A nanobody against a Thermoplasmatota proteasome protein

The starting design was a 122-residue nanobody, modelled against a proteasome protein from Candidatus Thermoplasmatota, possibly a single domain of it.

Target: MRVARGLIRLAMEIARNAHPREFLGFLREKDGVVKEIQIIPGTVTTGSSAFFRSIMKPIDFHIVGSIHSHPSGSVEPSPEDLITFSRTGKLHIIVAYPYCEDCWAAYDREGRPVQVELVD

Starting nanobody: QVQLQESGGGLVQPGGSLRLSCSASGSISSINIAGWYRQALGKQRELVANIFRGGSTYYIDSVKGRFTISRDNAKNMVYLQMNSLKPEDTAVYFCNAYIISEGYSGDSGTYWGQGTQVTVSS

The two are predicted to dock like this:
């Protein structure tokens, strides 16, 4: 999966601004590159990724997965994260406090770590 | 298959030091993210420290300035140097590693050690 470096930088800015709250969003692909984040309304005000279950997935075939932040510093998916991963696409990114450029991990639909190709 | 094994736990007096080691063995291309977690009796497991692929580190507030995570990629080792130990640090310490592998013989996954006991008491 090809992921834009700018998406990661944007995610870190969003996460820092939301901290200590989680943000949650959909990852959108365009022209073979995952490069956009669609923020899910209300997610900045909650401390739980379980909020994801209450949001209708839009009819948008460019949505390929999810991204969210862990104020705890852990990149470990919670049991609730794993449910979200199984339902929202093939690529999932957790960004973790302190939101450094390398402070993230990517996962497949089953919560297994995956390699992404960062592109400009 | 990948296996993680912790060592270096034990009994120590308050103010003392211990160095935990975590050895990763098996079909490993690289350790992506490594960390130490701990679980005190009757409590849930909590993150203590992470070291990320680029060398960035994270520590929970209660251990900052006292604990240092490090790694040796050539040896597939992860370390936790624990200084100025307090009774509150008493727990089973678990090594965790996020491993990304290529090829059919390697397994990408999240792996945990079995844990090593650290007891801080006078």
């Amino acid at each position: 999966m090809r992921v834009a470096r700018g998406l990661i930088r944007l995610a870190m800015e969003i996460a820092r601004n939301a901290h200590p709250r989680e943000f949650l969003g959909f990852l959108r692909e365009k022209d073979g590159v995952v490069k956009e984040i669609q923020i899910i309304p209300g997610t900045v005000t909650t401390g739980s990724s379980a909020f994801f279950r209450s949001i209708m997935k839009p009819i948008d075939f460019h949505i390929v997965g999810s991204i969210h932040s862990h104020p705890s510093g852990s990149v470990e998916p919670s049991p609730e994260d794993l449910i979200t991963f199984s339902r929202t696409g093939k690529l999932h990114i957790i960004v973790a406090y302190p939101y450094c450029e390398d402070c993230w991990a990517a996962y497949d639909r089953e919560g297994r770590p995956v390699q992404v190709e960062l592109v400009d | 298959q990948v296996q993680l094994q912790e060592s270096g736990g034990g009994l120590v007096q308050p103010g003392g030091s211990l160095r935990l080691s975590c050895s990763a063995s098996g079909s490993i291309s690289s350790i992506n993210i490594a960390g130490w977690y701990r679980q005190a009796l009757g409590k849930q497991r909590e993150l203590v420290a992470n070291i990320f692929r680029g060398g960035s580190t994270y520590y929970i507030d209660s251990v900052k300035g006292r604990f240092t995570i490090s790694r040796d990629n050539a040896k597939n080792m992860v370390y936790l140097q624990m200084n100025s130990l307090k009774p509150e640090d008493t727990a089973v310490y678990f090594c965790n590693a996020y491993i990304i592998s290529e090829g059919y013989s390697g397994d990408s996954g999240t792996y945990w050690g079995q844990g090593t006991q650290v007891t801080v008491s006078s």

Residues are numbered sequentially along each chain, not by an antibody scheme. Every structure and binding outcome here was computed, and none was measured.

The nanobody's CDR2 gripped target Asp102 with hydrogen bonds from Gly54, Gly55 and Ser56, while Phe52 packed alongside and Arg53 reached target Trp104. Binder Tyr37, Leu47, Asn50 and Tyr58 met the target loop around Gly73 and Ser74. CDR1's Ile33 rested on target Val75 and Ala105. From CDR3, Tyr98 lay among target Val75, Glu76, Tyr107 and Pro113, and Ile100 covered target Pro113 to Gln115. Each round mutated the template, meaning the best design so far, and was judged against it.

Round 1. N50T/T57A lowered computed binding. Binder Asn50 had hydrogen-bonded to the backbone of target Gly73, which the shorter threonine only grazed, and Ala57 gave up a faint touch on target Pro98. Binder Arg53 and Gly55 also lost their holds on target Trp104 and Asp102. The missing Gly73 bond is a plausible cause, but the two mutations were not separated.

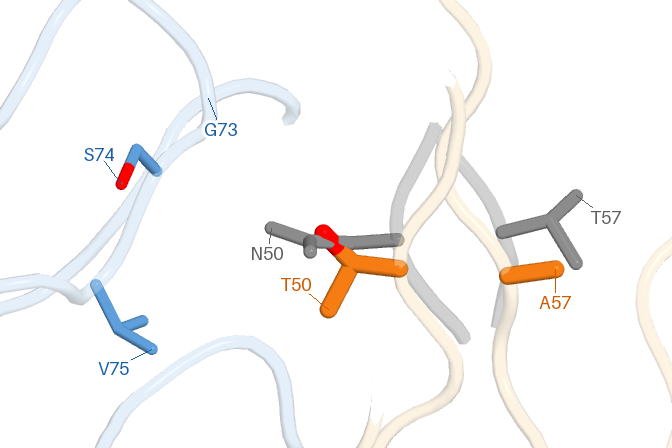
N50T from N50T/T57A beside target Gly73, Ser74 and Val75, with the old side chain gray, the new one orange and the target blue. Each close-up shows one of several predicted models, with close polar atoms joined by dashes; a bond that most other predictions lack is treated as absent in the text.

Round 2. S56P was disfavored by the calculation. Binder Ser56 had bonded to target Asp102 through both backbone and side chain. Proline, with neither an amide hydrogen nor a hydroxyl, kept only the packing on target Cys100, and neighboring Gly55 lost its Asp102 bond too. The rigid ring may have suited this turn poorly.

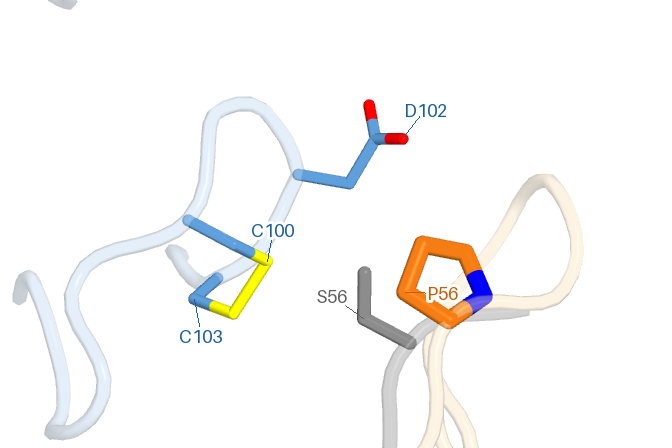
S56P with target Cys100, Asp102 and Cys103.

Round 3. With R53Y, computed binding fell sharply. Binder Arg53 had packed on target Trp104 and bonded to its backbone. The mutant could not be placed with confidence, so it is only an inference that a stiff ring substitutes badly for a flexible, positive side chain near target Asp102.

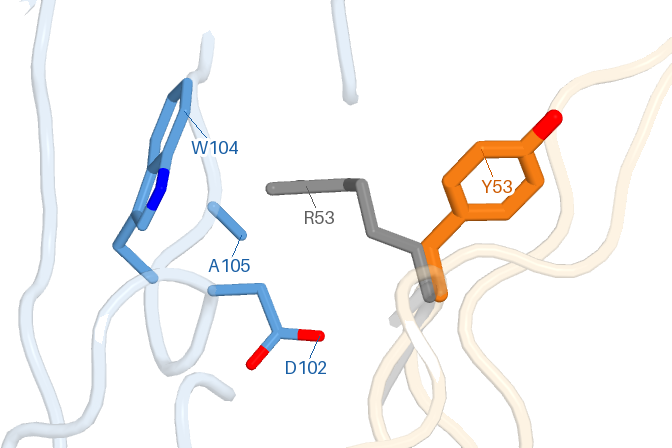
R53Y with target Asp102, Trp104 and Ala105.

Round 4. I99V sent computed binding down. Both isoleucine and valine at this CDR3 position merely brushed target Pro113, so the contacts do not explain the loss. The starting design remained the template.

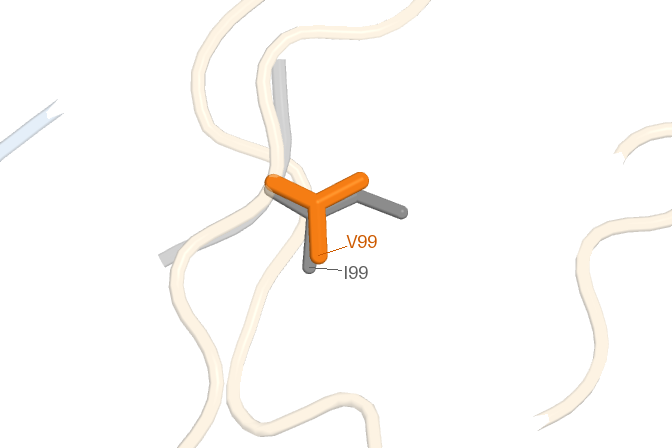
I99V, with no target residue near enough to be drawn.

Round 5. The calculation favored S56T/T110L, which became the template. Binder Thr56 kept the packing on target Cys100 but not serine's bonds to Asp102. In CDR3, Leu110 packed on target Glu76, where threonine had only skimmed Pro113. Binder Tyr98 gained contacts with target Ala105 and Ala106, while Arg53 left Trp104 and Ile33 left Ala105. Neither mutation can be credited alone, though the Ser56 bonds were evidently dispensable in this combination.

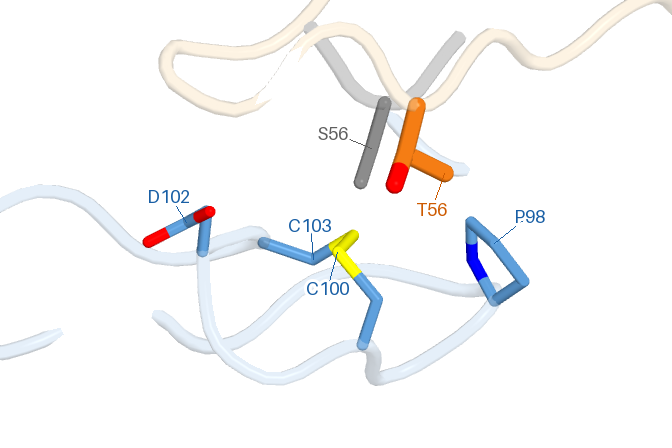
S56T with target Pro98, Cys100, Asp102 and Cys103.

Round 6. Computed binding went down with T56K. The lysine kept threonine's packing on target Cys100 and added Pro98, so lost contact was not the reason. Taken with the proline result, this suggests that the turn prefers a small polar residue.

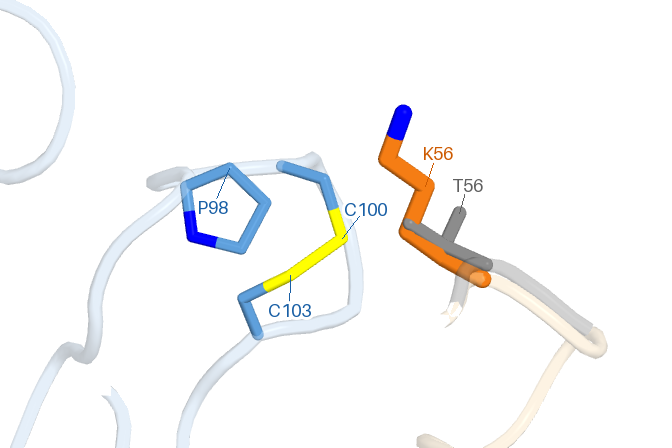
T56K with target Pro98, Cys100 and Cys103.

Round 7. R53I was disfavored in the calculation. Binder Arg53 had no stable target contact in this template, whereas isoleucine packed on target Asp102, perhaps an unwelcome nonpolar neighbor for a carboxylate. Farther away, binder Ile100 slipped off target Pro113 and Val114.

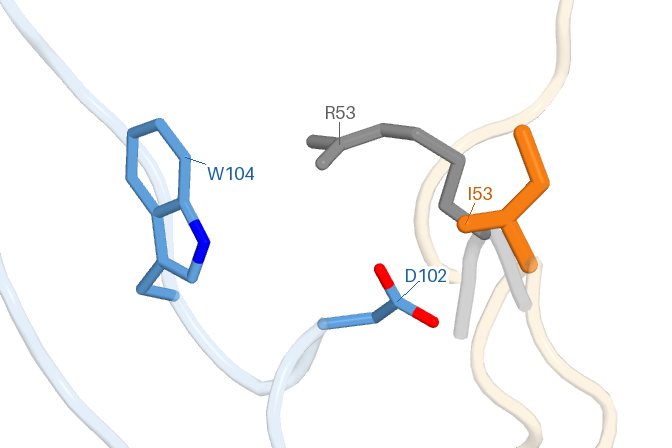
R53I with target Asp102 and Trp104.

Round 8. Y58H raised computed binding and was carried forward. Binder Tyr58 had lain across target Gly73, Tyr97 and Pro98. Histidine stayed on Tyr97 and added a hydrogen bond to the backbone of target Ser72, so a smaller ring with a well-placed nitrogen seems to suit this spot. Binder Ile33 also regained target Ala105, Phe52 reached Ala96, and Gly55 bonded to Asp102.

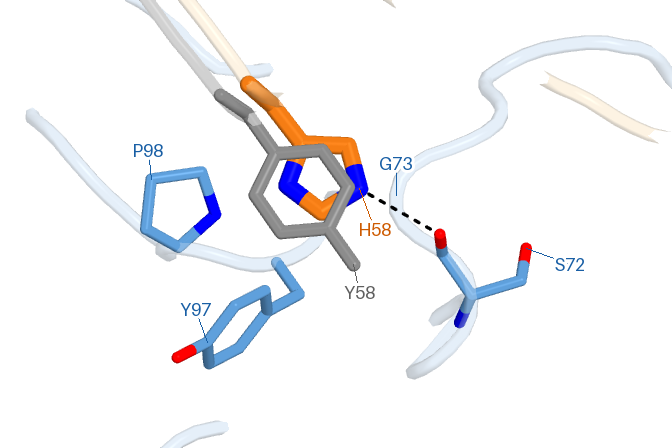
Y58H with target Ser72, Gly73, Tyr97 and Pro98.

Round 9. S108G left computed binding about level, and the template stayed as it was. Binder Ser108 had made only glancing contact with target Arg112 and Pro113, and glycine made no lasting contact. Although binder Ile100 lost Pro113, the serine apparently had contributed little.

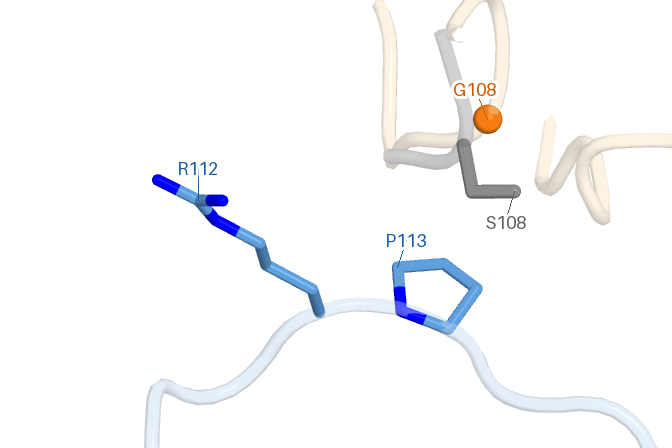
S108G with target Arg112 and Pro113.

Round 10. N50Q/R53L was strongly disfavored by the calculation. In the template, binder Asn50 and Arg53 bonded to the backbones of target Gly73 and Trp104, respectively. The mutant had no reliable placement. Glutamine lengthens one hydrogen-bonding side chain and leucine removes the other's polar groups, so either or both could be responsible.

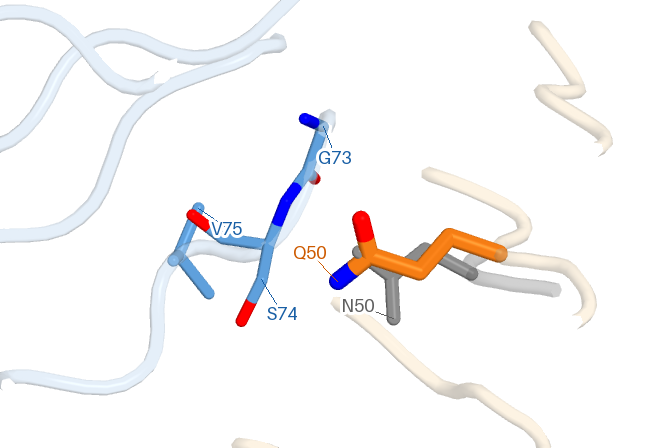
N50Q with target Gly73, Ser74 and Val75.

Round 11. F52Y/G54K made little difference to computed binding and was not kept. Binder Tyr52 held target Asp102 and Cys103 as phenylalanine had, exchanging Ala96 for Val75. Lys54 packed on Asp102 but lacked glycine's backbone bond to it. Binder Gly55 and His58 lost their hydrogen bonds as well, and Thr56 left target Cys103. New packing may have offset these losses.

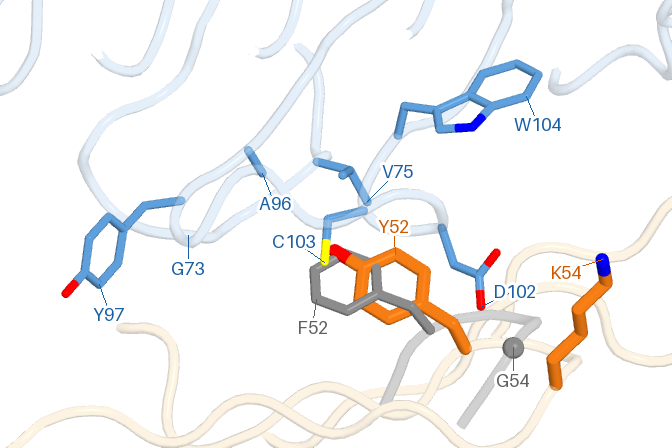
F52Y/G54K with target residues including Val75, Ala96, Asp102 and Cys103.

Round 12. G109D reduced computed binding. Like glycine, the aspartate hardly met target Pro113. Elsewhere, binder Ile33, Phe52 and Gly55 each lost a contact, while Thr56 and Tyr98 each gained one. The local contacts offer no explanation, though CDR3 may need glycine's flexibility here.

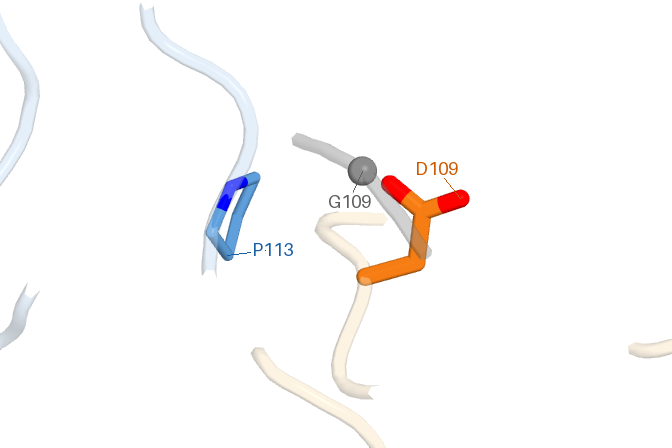
G109D with target Pro113.

Round 13. Computed binding went up with S108M, giving a new template. Where binder Ser108 had scarcely reached the target, methionine lay along its Pro113, Val114 and Gln115. Binder Tyr98 gained a hydrogen bond to target Tyr107, although Tyr37 lost its bond to Ser74 and Ile33 and Phe52 shed some packing. Since glycine had changed little, the gain probably came from a long, nonpolar side chain covering surface that small residues could not.

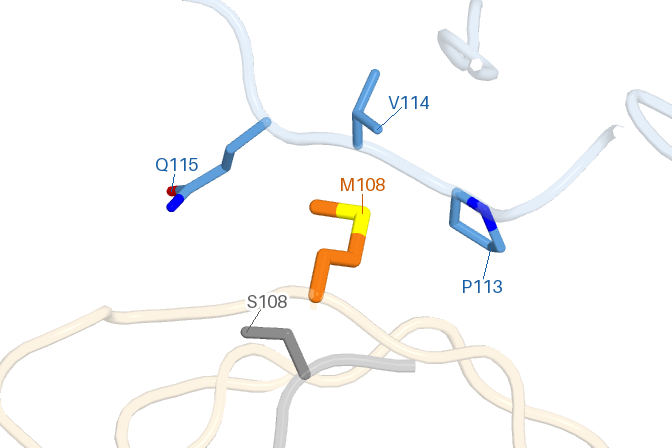
S108M with target Pro113, Val114 and Gln115, the old binder laid onto the new pose.

Round 14. The calculation disfavored R53V/G106F. In this template binder Arg53 formed a salt bridge with target Asp102, and valine could keep only the packing. Binder Phe106 retained glycine's backbone bond to target Gln115 and added packing there. Losing the charge would fit the other replacements of Arg53, but the phenylalanine may share the blame.

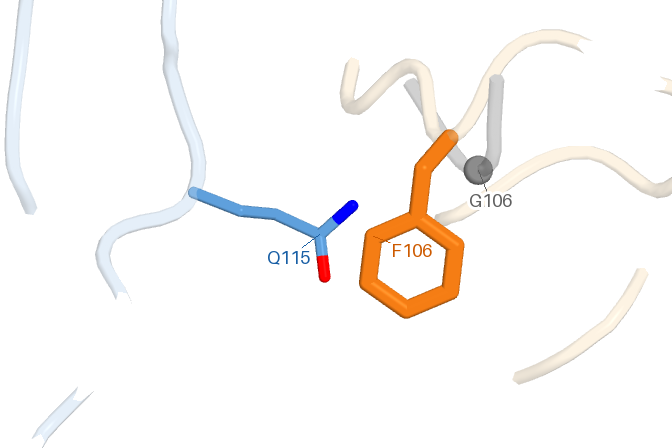
G106F with target Gln115.

Round 15. L110F brought a large drop in computed binding. Binder Leu110 by now only grazed target Pro113, whereas phenylalanine packed on both Glu76 and Pro113, and binder Tyr37 recovered its bond to target Ser74. These added contacts do not account for the drop.

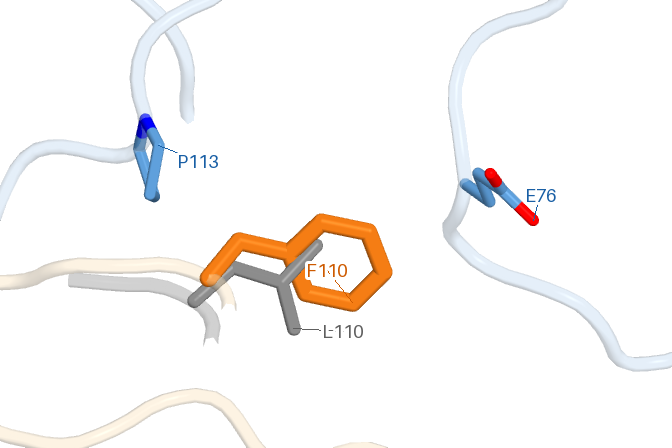
L110F with target Glu76 and Pro113.

Round 16. After I33F/I100K, computed binding went down steeply. Binder Ile33 had packed on target Val75, and Ile100 on target Gln115. No trustworthy pose emerged for the mutant. A bulky ring might crowd the first site and a charge might disturb the second, but their effects cannot be told apart.

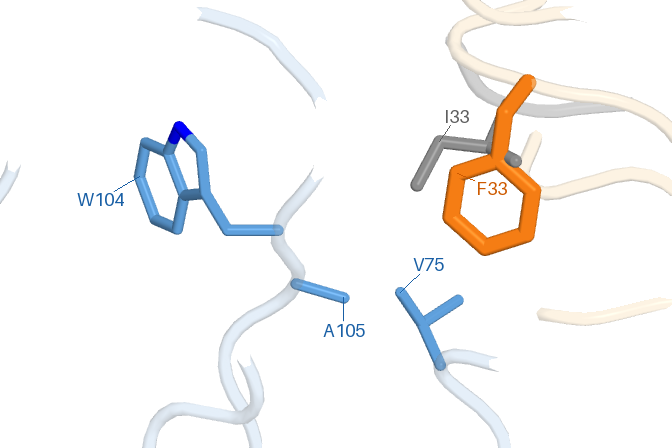
I33F with target Val75, Trp104 and Ala105.

The best design was the template from round 13, carrying S56T/Y58H/S108M/T110L. The calculation favored it far above the start and modelled its interface with confidence.

Final nanobody: QVQLQESGGGLVQPGGSLRLSCSASGSISSINIAGWYRQALGKQRELVANIFRGGTTHYIDSVKGRFTISRDNAKNMVYLQMNSLKPEDTAVYFCNAYIISEGYSGDMGLYWGQGTQVTVSS

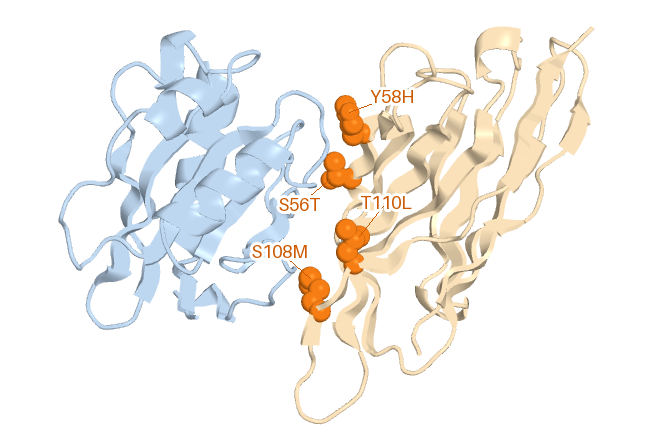
The final complex, with the target pale blue, the binder pale orange and the side chains that differ from the start as orange spheres.

The predictions favor a binder that combines polar contacts around CDR2 with packing from CDR3. At the target's Ser72 and Gly73 backbone, they favor histidine at binder position 58 and asparagine at 50. Around target Asp102, they favor an aromatic residue at 52, arginine at 53 and a small polar residue at 56. Gly54 supplies a backbone bond there, though its replacement was tolerated alongside Tyr52. Arginine's partner varied between models, yet every design that replaced it fared worse.

On target Val75 and the stretch from Pro113 to Gln115, the favored design uses binder Ile33, Tyr98, Ile100 and a long, nonpolar Met108, with a backbone bond from Gly106 to Gln115. The predictions argue against proline or lysine at binder position 56, hydrophobic or aromatic replacements at 53, and phenylalanine at 33 paired with lysine at 100. They also favor keeping Ile99, Gly109 and Leu110, despite how little these touch the target, since valine, aspartate and phenylalanine, respectively, each lowered computed binding.